# A nanobody against a Nitrospira nucleotidyltransferase domain

An arginine on a helix near the target's N-terminus meets the backbone of the nanobody's CDR3 loop, marking one end of a site made of helices, strands and loops. The target is a nucleotidyltransferase domain-containing protein from an unclassified Nitrospira. All structures here are predictions, and effects on binding are computed from them, not measured.

Target sequence: MATPVTTTVDRARLTAIADRLRRDYGAARIILFGSAARDMVTAHSDIDLLVIAETRERFYERAASVLRTVRELSYGLPLAPIVLTAKELQARLDRGDQFMAEVVGTGVDL

Starting nanobody: QVQLQESGGGLVQTGGSLRLSCKASGRDFDDYNVAWSRQAPGKQREFVASITADGAFAYYSGSVKGRFTVSRDNAKETVYLQMNDLKPEDSAVYYCAATYTGSGSSKVGGRTYWGRGTQVTVSS

A model of the two together, with the target as the first chain:
């Protein structure tokens, strides 16, 4: 019996990550999307998060800041954060961004 | 775990208003985010509006922003879509979808449940 141990991500661990982002990164919403939100996580799947936060960081700095903020909680997880301000999210929705629409429409808030 | 029923669709003239309701039955409705989508014949389903489980955030597509308002009444297990200043381009079948986001399960993701849809037709 090979242990085809897929990286199992439980809800409690994701909730802890989201709580840390609210406290230490100032996130207003953390939305799980992609395969994890559909309960289809495998060992090779990313854990996709949309983090909505009022940050002054430049766009390209934000993912690294999120990953540092949650390092102790997320060790070994393939987190893939996207960070937008509320204004940036709305601007994408205004332009008809179907990807962001799906994330906010059917994603799982943590 | 939740069943959804849309109502309030119908025929309306350009410039008119309609209010759609999405009535839920089942447990823990206040743990569900709800989104409205629409689909016109021959077109892809498109996002219209969404509201979080606690009602704290609402989002709108650019095509409806300023004209449509989503709201919810968790005591009545209902989400509403108020549609004002309707245009022929708004004609579609409107669907509500509820996505579980509560932390009462150890599972990572949540199921999305869809209603059957309600037809909105806006005449010139």
């Amino acid at each position: 019996m090979a242990t085809p141990v897929t990286t199992t991500v439980d809800r409690a661990r994701l909730t802890a990550i989201a709580d840390r982002l609210r406290r230490d990164y100032g996130a207003a919403r953390i939305i799980l999307f992609g395969s994890a939100a559909r309960d289809m996580v495998t060992a090779h799947s990313d854990i996709d998060l949309l983090v909505i936060a009022e940050t002054r960081e430049r766009f390209y700095e934000r993912a690294a800041s999120v990953l540092r903020t949650v390092r102790e909680l997320s060790y070994g997880l393939p987190l893939a954060p996207i960070v937008l301000t509320a204004k940036e999210l709305q601007a994408r929705l205004d332009r008809g961004d179907q990807f962001m629409a799906e994330v906010v429409g059917t994603g799982v808030d943590l | 775990q939740v069943q959804l029923q849309e109502s309030g669709g119908g025929l309306v003239q350009t410039g008119g208003s309609l209010r759609l309701s999405c009535k839920a039955s089942g447990r823990d409705f206040d743990d569900y985010n709800v989104a409205w989508s629409r689909q016109a014949p021959g077109k892809q389903r498109e996002f219209v509006a969404s509201i979080t489980a606690d009602g704290a955030f609402a989002y709108y597509s650019g095509s409806v922003k300023g004209r449509f308002t989503v709201s919810r009444d968790n005591a009545k297990e209902t989400v509403y879509l108020q549609m004002n200043d309707l245009k022929p381009e708004d004609s579609a079948v409107y669907y509500c979808a509820a996505t579980y986001t509560g932390s009462g399960s150890s599972k990572v993701g949540g199921r999305t449940y869809w209603g059957r849809g309600t037809q909105v037709t806006v005449s010139s």

Numbering is sequential along each chain. Mutated residues always belong to the nanobody, and their contact partners to the target. Each candidate is made from, and compared with, the baseline: the best design so far.

## Candidate 1

Q: In CDR2, Tyr59 hydrogen-bonds to target Arg29 and packs against it, Leu89, Leu93 and Val104. In CDR3, Gly110 makes a backbone hydrogen bond with Ala37. True or false: Tyr59 to Asn plus Gly110 to Arg changes predicted binding very little.

A: False; it deteriorates sharply, and no reliable complex emerges. Asparagine probably cannot cover the hydrophobic patch, and arginine may crowd the backbone contact, but either mutation could be responsible.

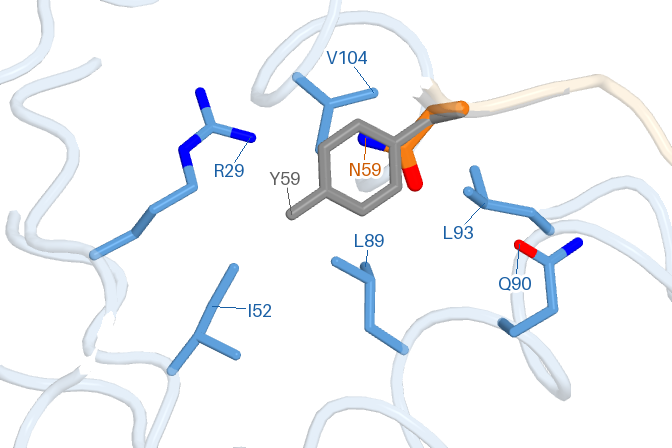
Tyr59 to Asn, laid onto the earlier pose near target Arg29, Leu89, Leu93 and Val104, with the old side chain gray, the new one orange and target residues blue. Only one of the repeated predictions is pictured each time, with dashes for its possible hydrogen bonds; a bond that most other predictions lack is treated as absent in the text.

## Candidate 2

Q: CDR3's Thr99 only grazes the target stretch from Gly105 to Val108. Is it correct that Thr99 to Ser is predicted to outperform the baseline?

A: Incorrect; it underperforms badly, with no dependable docking. Such light contacts do not explain so large an effect.

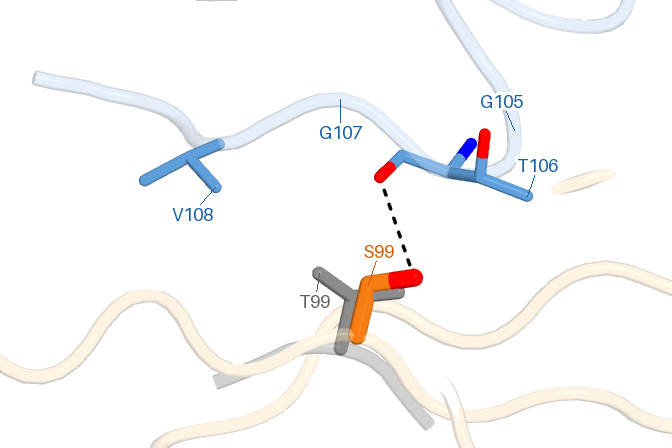
Thr99 to Ser beside target Gly105, Thr106, Gly107 and Val108.

## Candidate 3

Q: CDR1's Asn33 hydrogen-bonds to target Asp109, while Thr99 skims the adjoining stretch. True or false: Asn33 to Lys with Thr99 to Leu would favor modelled binding.

A: False; the pair strongly disfavors it, leaving the placement uncertain. Lysine complements aspartate in charge but may be too long here, and leucine's share is unknown.

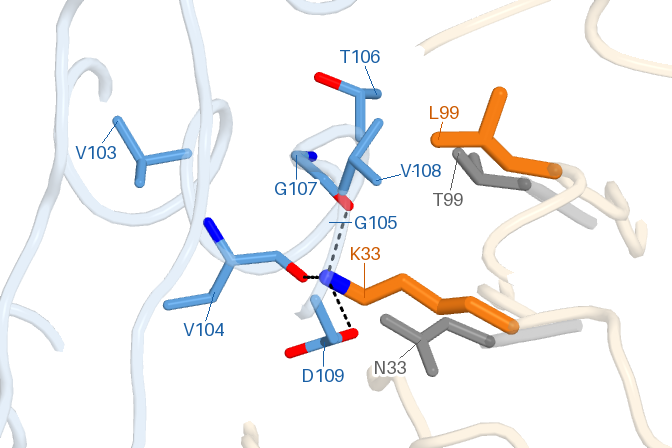
Asn33 to Lys and Thr99 to Leu along target residues Val103 to Asp109.

## Candidate 4

Q: In CDR3, Tyr100 brushes target Val108, and Ser106 bonds backbone to backbone with Arg11. Is Tyr100 to Phe plus Ser106 to Tyr a help, a hindrance or neither for predicted binding?

A: A major hindrance, with no trustworthy binding position. A bulky ring at 106 might disturb the loop's approach to Arg11, though the hydroxyl lost at 100 could also matter.

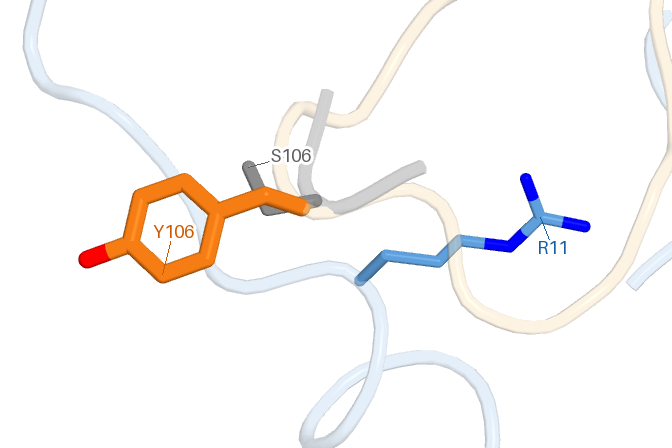
Ser106 to Tyr next to target Arg11.

## Candidate 5

Q: Thr99 lies lightly against target Gly105 to Val108, and CDR3's Gly102 hydrogen-bonds to Arg11 through its backbone. True or false: Thr99 to Phe with Gly102 to Ala leaves computed binding almost unchanged.

A: False; it falls steeply, and the docking becomes unreliable. Both mutations add bulk, so crowding or a reshaped loop is plausible.

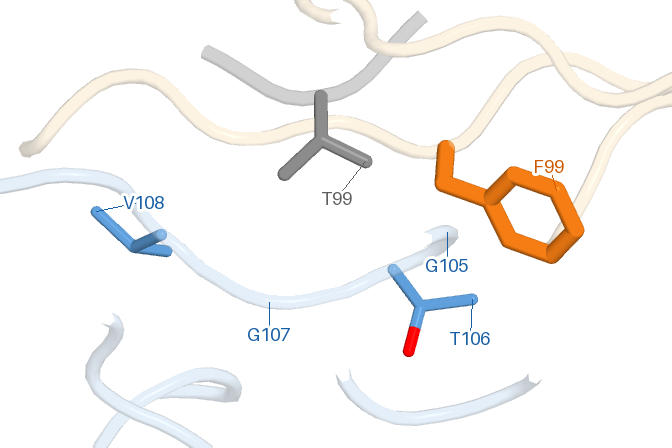
Thr99 to Phe beside target Gly105, Thr106, Gly107 and Val108.

## Candidate 6

Q: The nanobody's Val108, in CDR3, packs against target Val9, Asp10, Leu14 and Ala36. Is Val108 to Ala expected to bind better than the baseline?

A: No; it underperforms. Alanine retains only Val9, suggesting that it underfills this largely hydrophobic spot. Nanobody Thr101 also trades its hydrogen bond to Asp109's backbone for packing on target Val108.

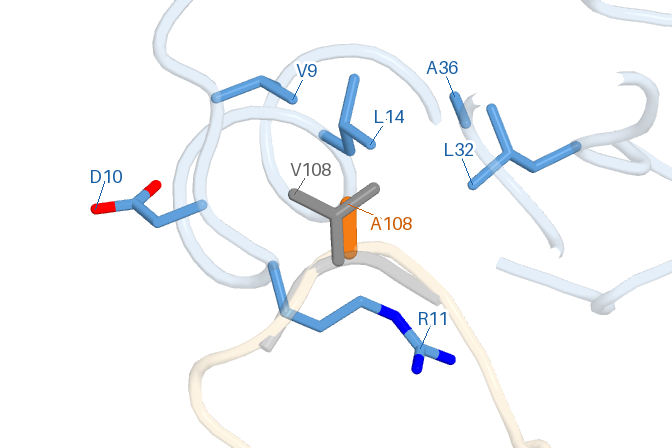
Val108 to Ala among target Val9, Asp10, Arg11, Leu14, Leu32 and Ala36.

## Candidate 7

Q: In CDR3, Lys107 makes slight contact with target Arg11 and Asp39, and Gly109 shares a backbone hydrogen bond with Ala36. True or false: Lys107 to Arg plus Gly109 to Tyr would favor predicted binding.

A: True, and this becomes the baseline. Arg107 forms a salt bridge with Asp39, while Tyr109 loses the Ala36 bond and only skims the surface. Nanobody Val108 shifts from Val9 and Asp10 toward Arg11 and Leu32, Gly110 gains a backbone bond to Arg38, and framework Phe47 leaves Gly105. The salt bridge or the repacking may help, but neither mutation can be credited alone.

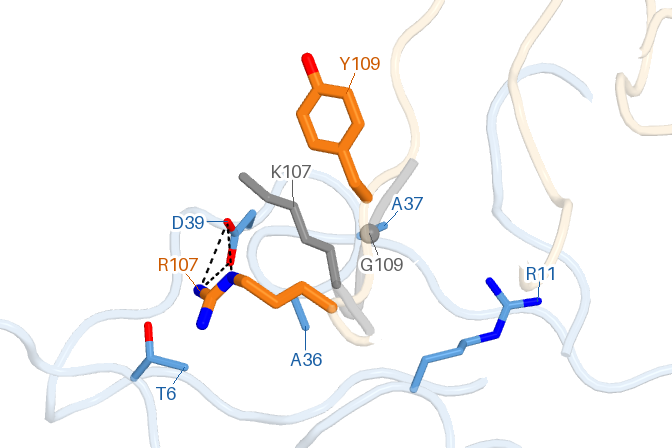
Lys107 to Arg and Gly109 to Tyr near target Arg11, Ala36, Ala37 and Asp39.

## Candidate 8

Q: CDR3's Thr101 packs on target Val108 and hydrogen-bonds to Asp109's backbone; its own backbone, like Ser106's, bonds to Arg11. What is the predicted verdict on Thr101 to Asp with Ser106 to Tyr: help, hindrance or neither?

A: A severe hindrance, yielding no credible complex. Aspartate may be repelled by Asp109, but Tyr106 also appears in candidate 4 and is equally suspect.

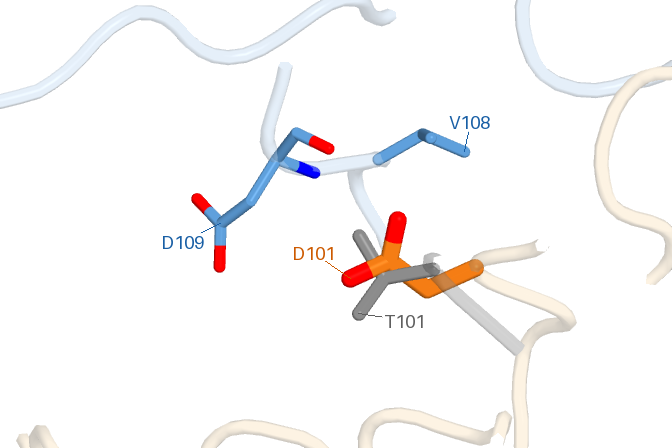
Thr101 to Asp beside target Val108 and Asp109.

## Candidate 9

Q: Thr101 still contacts target Arg11, Val108 and Asp109. True or false: Thr101 to Gln makes little difference to modelled binding.

A: False; binding is predicted to improve, and Gln101 is carried forward. It keeps the Arg11 and Asp109 bonds and adds one to target Gly107's backbone. The longer, neutral amide seems suited to this exposed backbone, outweighing the loss of its Val108 packing and of Gly110's bond to Arg38.

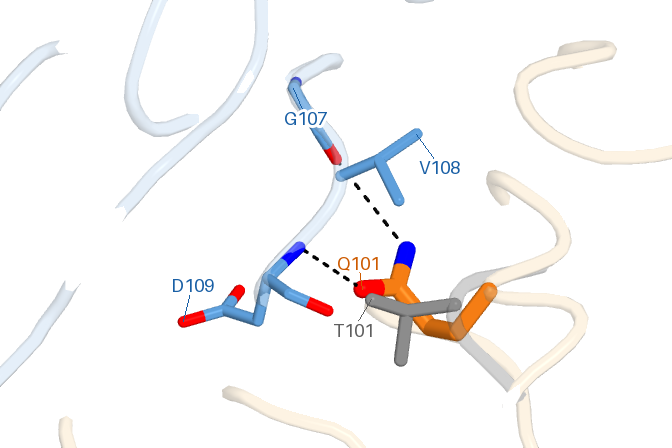
Thr101 to Gln along target Gly107, Val108 and Asp109.

## Candidate 10

Q: CDR1's Ala35 rests on target Gly105, and Gly102's backbone bonds to Arg11. Is it correct that Ala35 to Gln plus Gly102 to Gln beats the baseline in computed binding?

A: Incorrect; it does worse. Both contacts survive, so they do not explain the decline; the larger side chains may simply add strain.

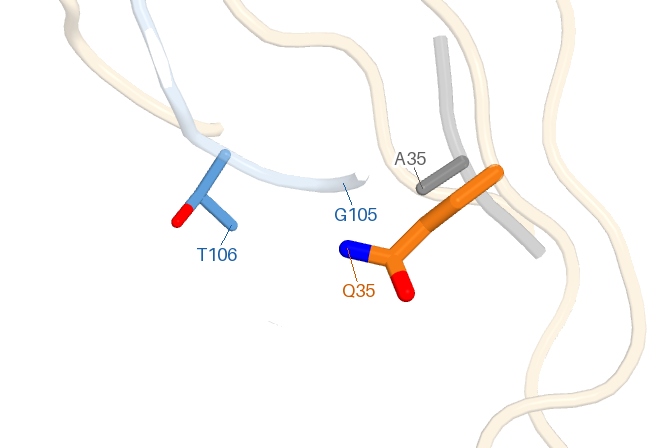
Ala35 to Gln near target Gly105 and Thr106.

## Candidate 11

Q: Tyr59 bonds to target Arg29 and lies against Leu89, Leu93 and Val104. True or false: Tyr59 to Arg would favor predicted binding.

A: False; it is strongly unfavorable, and the model cannot place the nanobody with confidence. Arginine puts positive charge beside Arg29 and, like the earlier asparagine, probably replaces the ring's hydrophobic packing poorly.

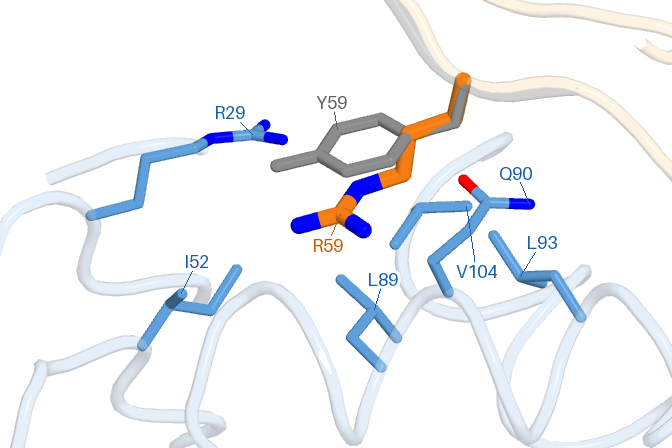
Tyr59 to Arg, laid onto the earlier pose near target Arg29, Leu89, Leu93 and Val104.

## Candidate 12

Q: CDR2's Ser50 just reaches target Val104 and Gly105. Does Ser50 to Tyr help predicted binding, hinder it, or neither?

A: It hinders it greatly. Tyr50 packs on both residues and hydrogen-bonds to Arg29 and Val104's backbone. However, nanobody Ala35 loses Gly105, Phe47 loses Val104, and framework Gly62 loses its backbone bond with Leu93. The ring appears to wedge the surrounding interface apart.

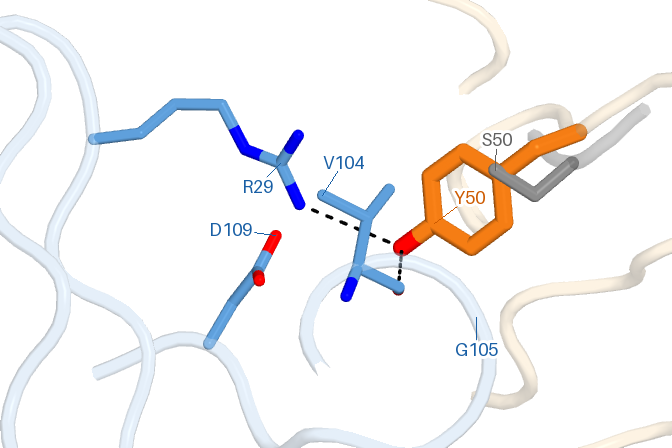
Ser50 to Tyr among target Arg29, Val104, Gly105 and Asp109.

## Candidate 13

Q: CDR3's Ser103 has only glancing contact with target Arg11. True or false: Ser103 to Arg barely alters computed binding.

A: False; it improves, making this the baseline. Arg103 also merely grazes Arg11, and nanobody Phe47 loses its packing on Val104, so the contacts do not explain the gain.

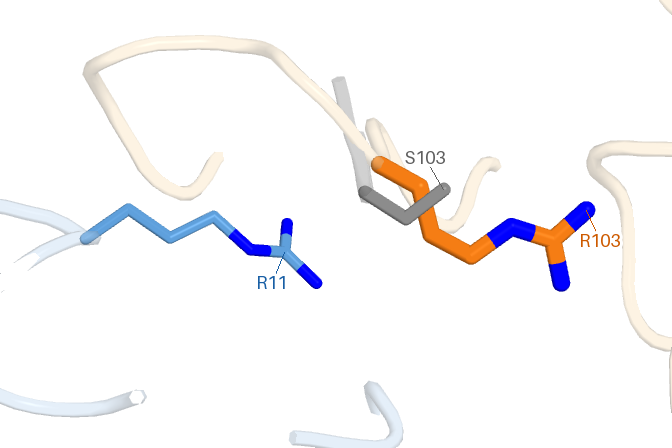
Ser103 to Arg near target Arg11.

## Candidate 14

Q: Gln101 bonds to target Arg11 and to the backbone of Gly107 and Asp109. Is Gln101 to Thr predicted to outperform the baseline?

A: No; it falls far behind. Threonine keeps only the Arg11 bond, and nanobody Val108 loses contact with Ala37. Added packing by Phe47 on Val104 and Thr52 on Arg29 does not compensate, supporting the inference that glutamine's reach matters.

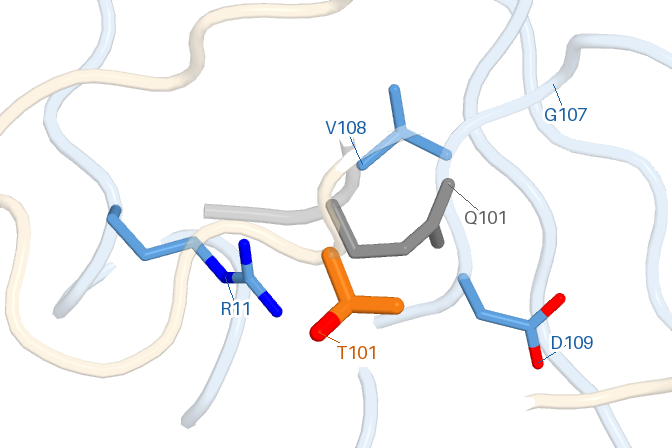
Gln101 to Thr near target Arg11, Gly107, Val108 and Asp109.

## Candidate 15

Q: CDR2's Thr52 lightly touches target Arg29 and Asp109. True or false: Thr52 to His would strengthen modelled binding.

A: False; it would weaken it, although His52 gains a hydrogen bond to Asp109. The ring may fit awkwardly, but the contacts reveal no cause.

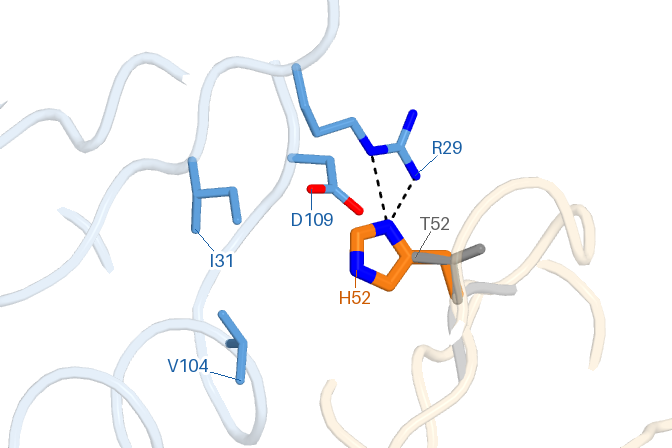
Thr52 to His among target Arg29, Ile31, Val104 and Asp109.

## Candidate 16

Q: Arg103 sits at the fringe of the site, grazing target Arg11. For predicted binding, is Arg103 to Glu a help, a hindrance or neither?

A: A hindrance. Glutamate forms no salt bridge with Arg11, and the decline comes despite added packing by nanobody Phe47 on Val104 and Tyr59 on Arg29. Longer-range attraction to the site's aspartates might favor arginine, but that is conjecture.

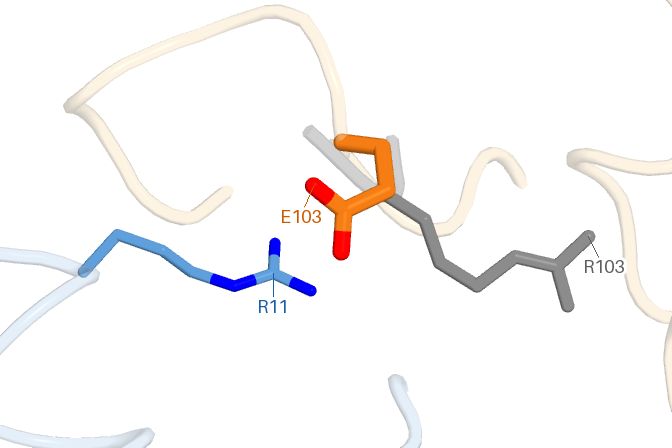
Arg103 to Glu near target Arg11.

## Candidate 17

Q: Arg107 packs on target Thr8 and forms a salt bridge with Asp39. True or false: Arg107 to Tyr changes predicted binding very little.

A: True, so the baseline stays. Tyrosine keeps the Thr8 packing without the salt bridge, suggesting that the charge pair is dispensable when a large side chain covers this spot.

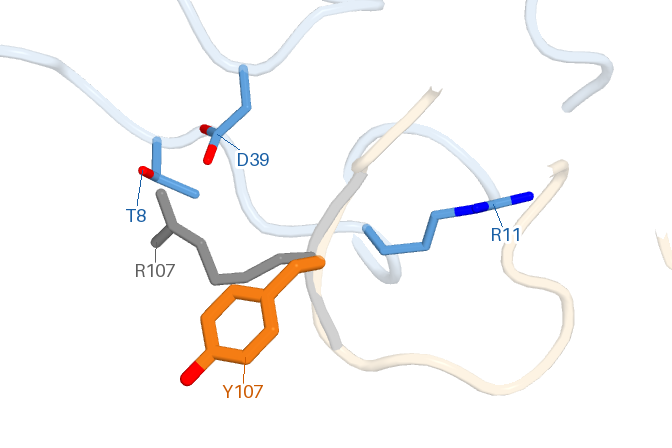
Arg107 to Tyr near target Thr8, Arg11 and Asp39.

## Candidate 18

Q: Thr99 now packs on target Thr106, and nanobody Val108 on target Arg11, Leu32, Ala37 and Val108. Is it correct that Thr99 to Ala plus Val108 to Leu outperforms the baseline in computed binding?

A: Incorrect; performance is on par, and the baseline stands. Ala99 keeps Thr106, Leu108 packs on Arg11, Leu14 and Leu32, and nanobody Ala35 loses Gly105. Leucine seems an adequate hydrophobic substitute, although the mutations could offset each other.

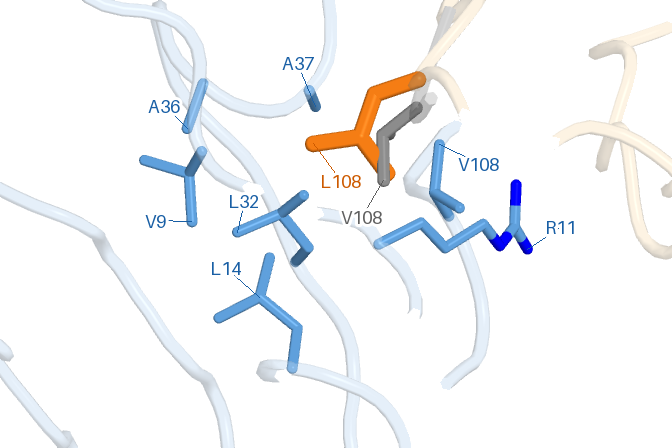
Val108 to Leu among target Arg11, Leu14, Leu32, Ala36, Ala37 and Val108.

## The resulting design

Candidate 13 is the overall best, carrying Thr101 to Gln, Ser103 to Arg, Lys107 to Arg and Gly109 to Tyr. It is predicted to bind far better than the starting nanobody, and its interface is modelled with confidence.

Final nanobody: QVQLQESGGGLVQTGGSLRLSCKASGRDFDDYNVAWSRQAPGKQREFVASITADGAFAYYSGSVKGRFTVSRDNAKETVYLQMNDLKPEDSAVYYCAATYQGRGSSRVYGRTYWGRGTQVTVSS

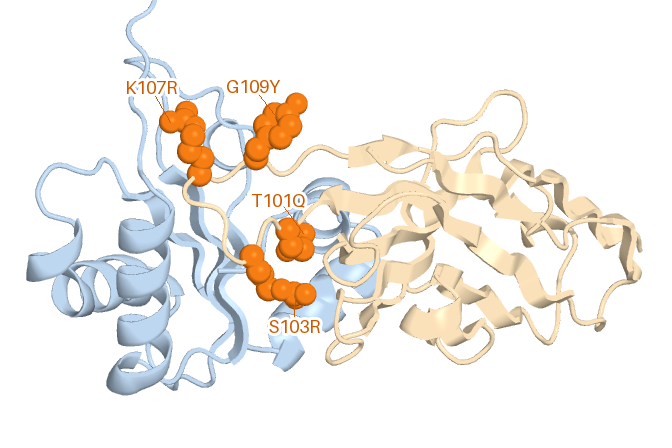
The whole final complex, with the target pale blue, the nanobody pale orange and side chains that differ from the start as orange spheres.

## What this target wants

In CDR3, the predictions favor glutamine at 101, reaching the backbone of target Gly107 and Asp109, and valine or perhaps leucine at 108, against Arg11 and Leu32. Nanobody residues 101, 102 and 106 hold Arg11 through their backbones, while Gly110 bonds to Ala37 and Arg38. Arginine is preferred at 103 for unclear reasons, and arginine or tyrosine serves at 107.

Elsewhere, they favor keeping Tyr59, whose ring covers target Leu89, Leu93 and Val104 while it hydrogen-bonds to Arg29. Supporting contacts join nanobody Asn33 to Asp109, Phe57 to Arg29, and framework Phe47, Tyr60, Gly62 and Lys65 to Ala101, Gln90, Leu93 and Asp94 respectively.

The predictions disfavor arginine at 59, alanine at 108, glutamate at 103, serine at 99, and rings at 50 or 52, even when those rings add hydrogen bonds. Larger side chains at 33, 35, 99, 102, 106 and 110, and aspartate at 101, also warrant caution, though that evidence comes only from paired mutations.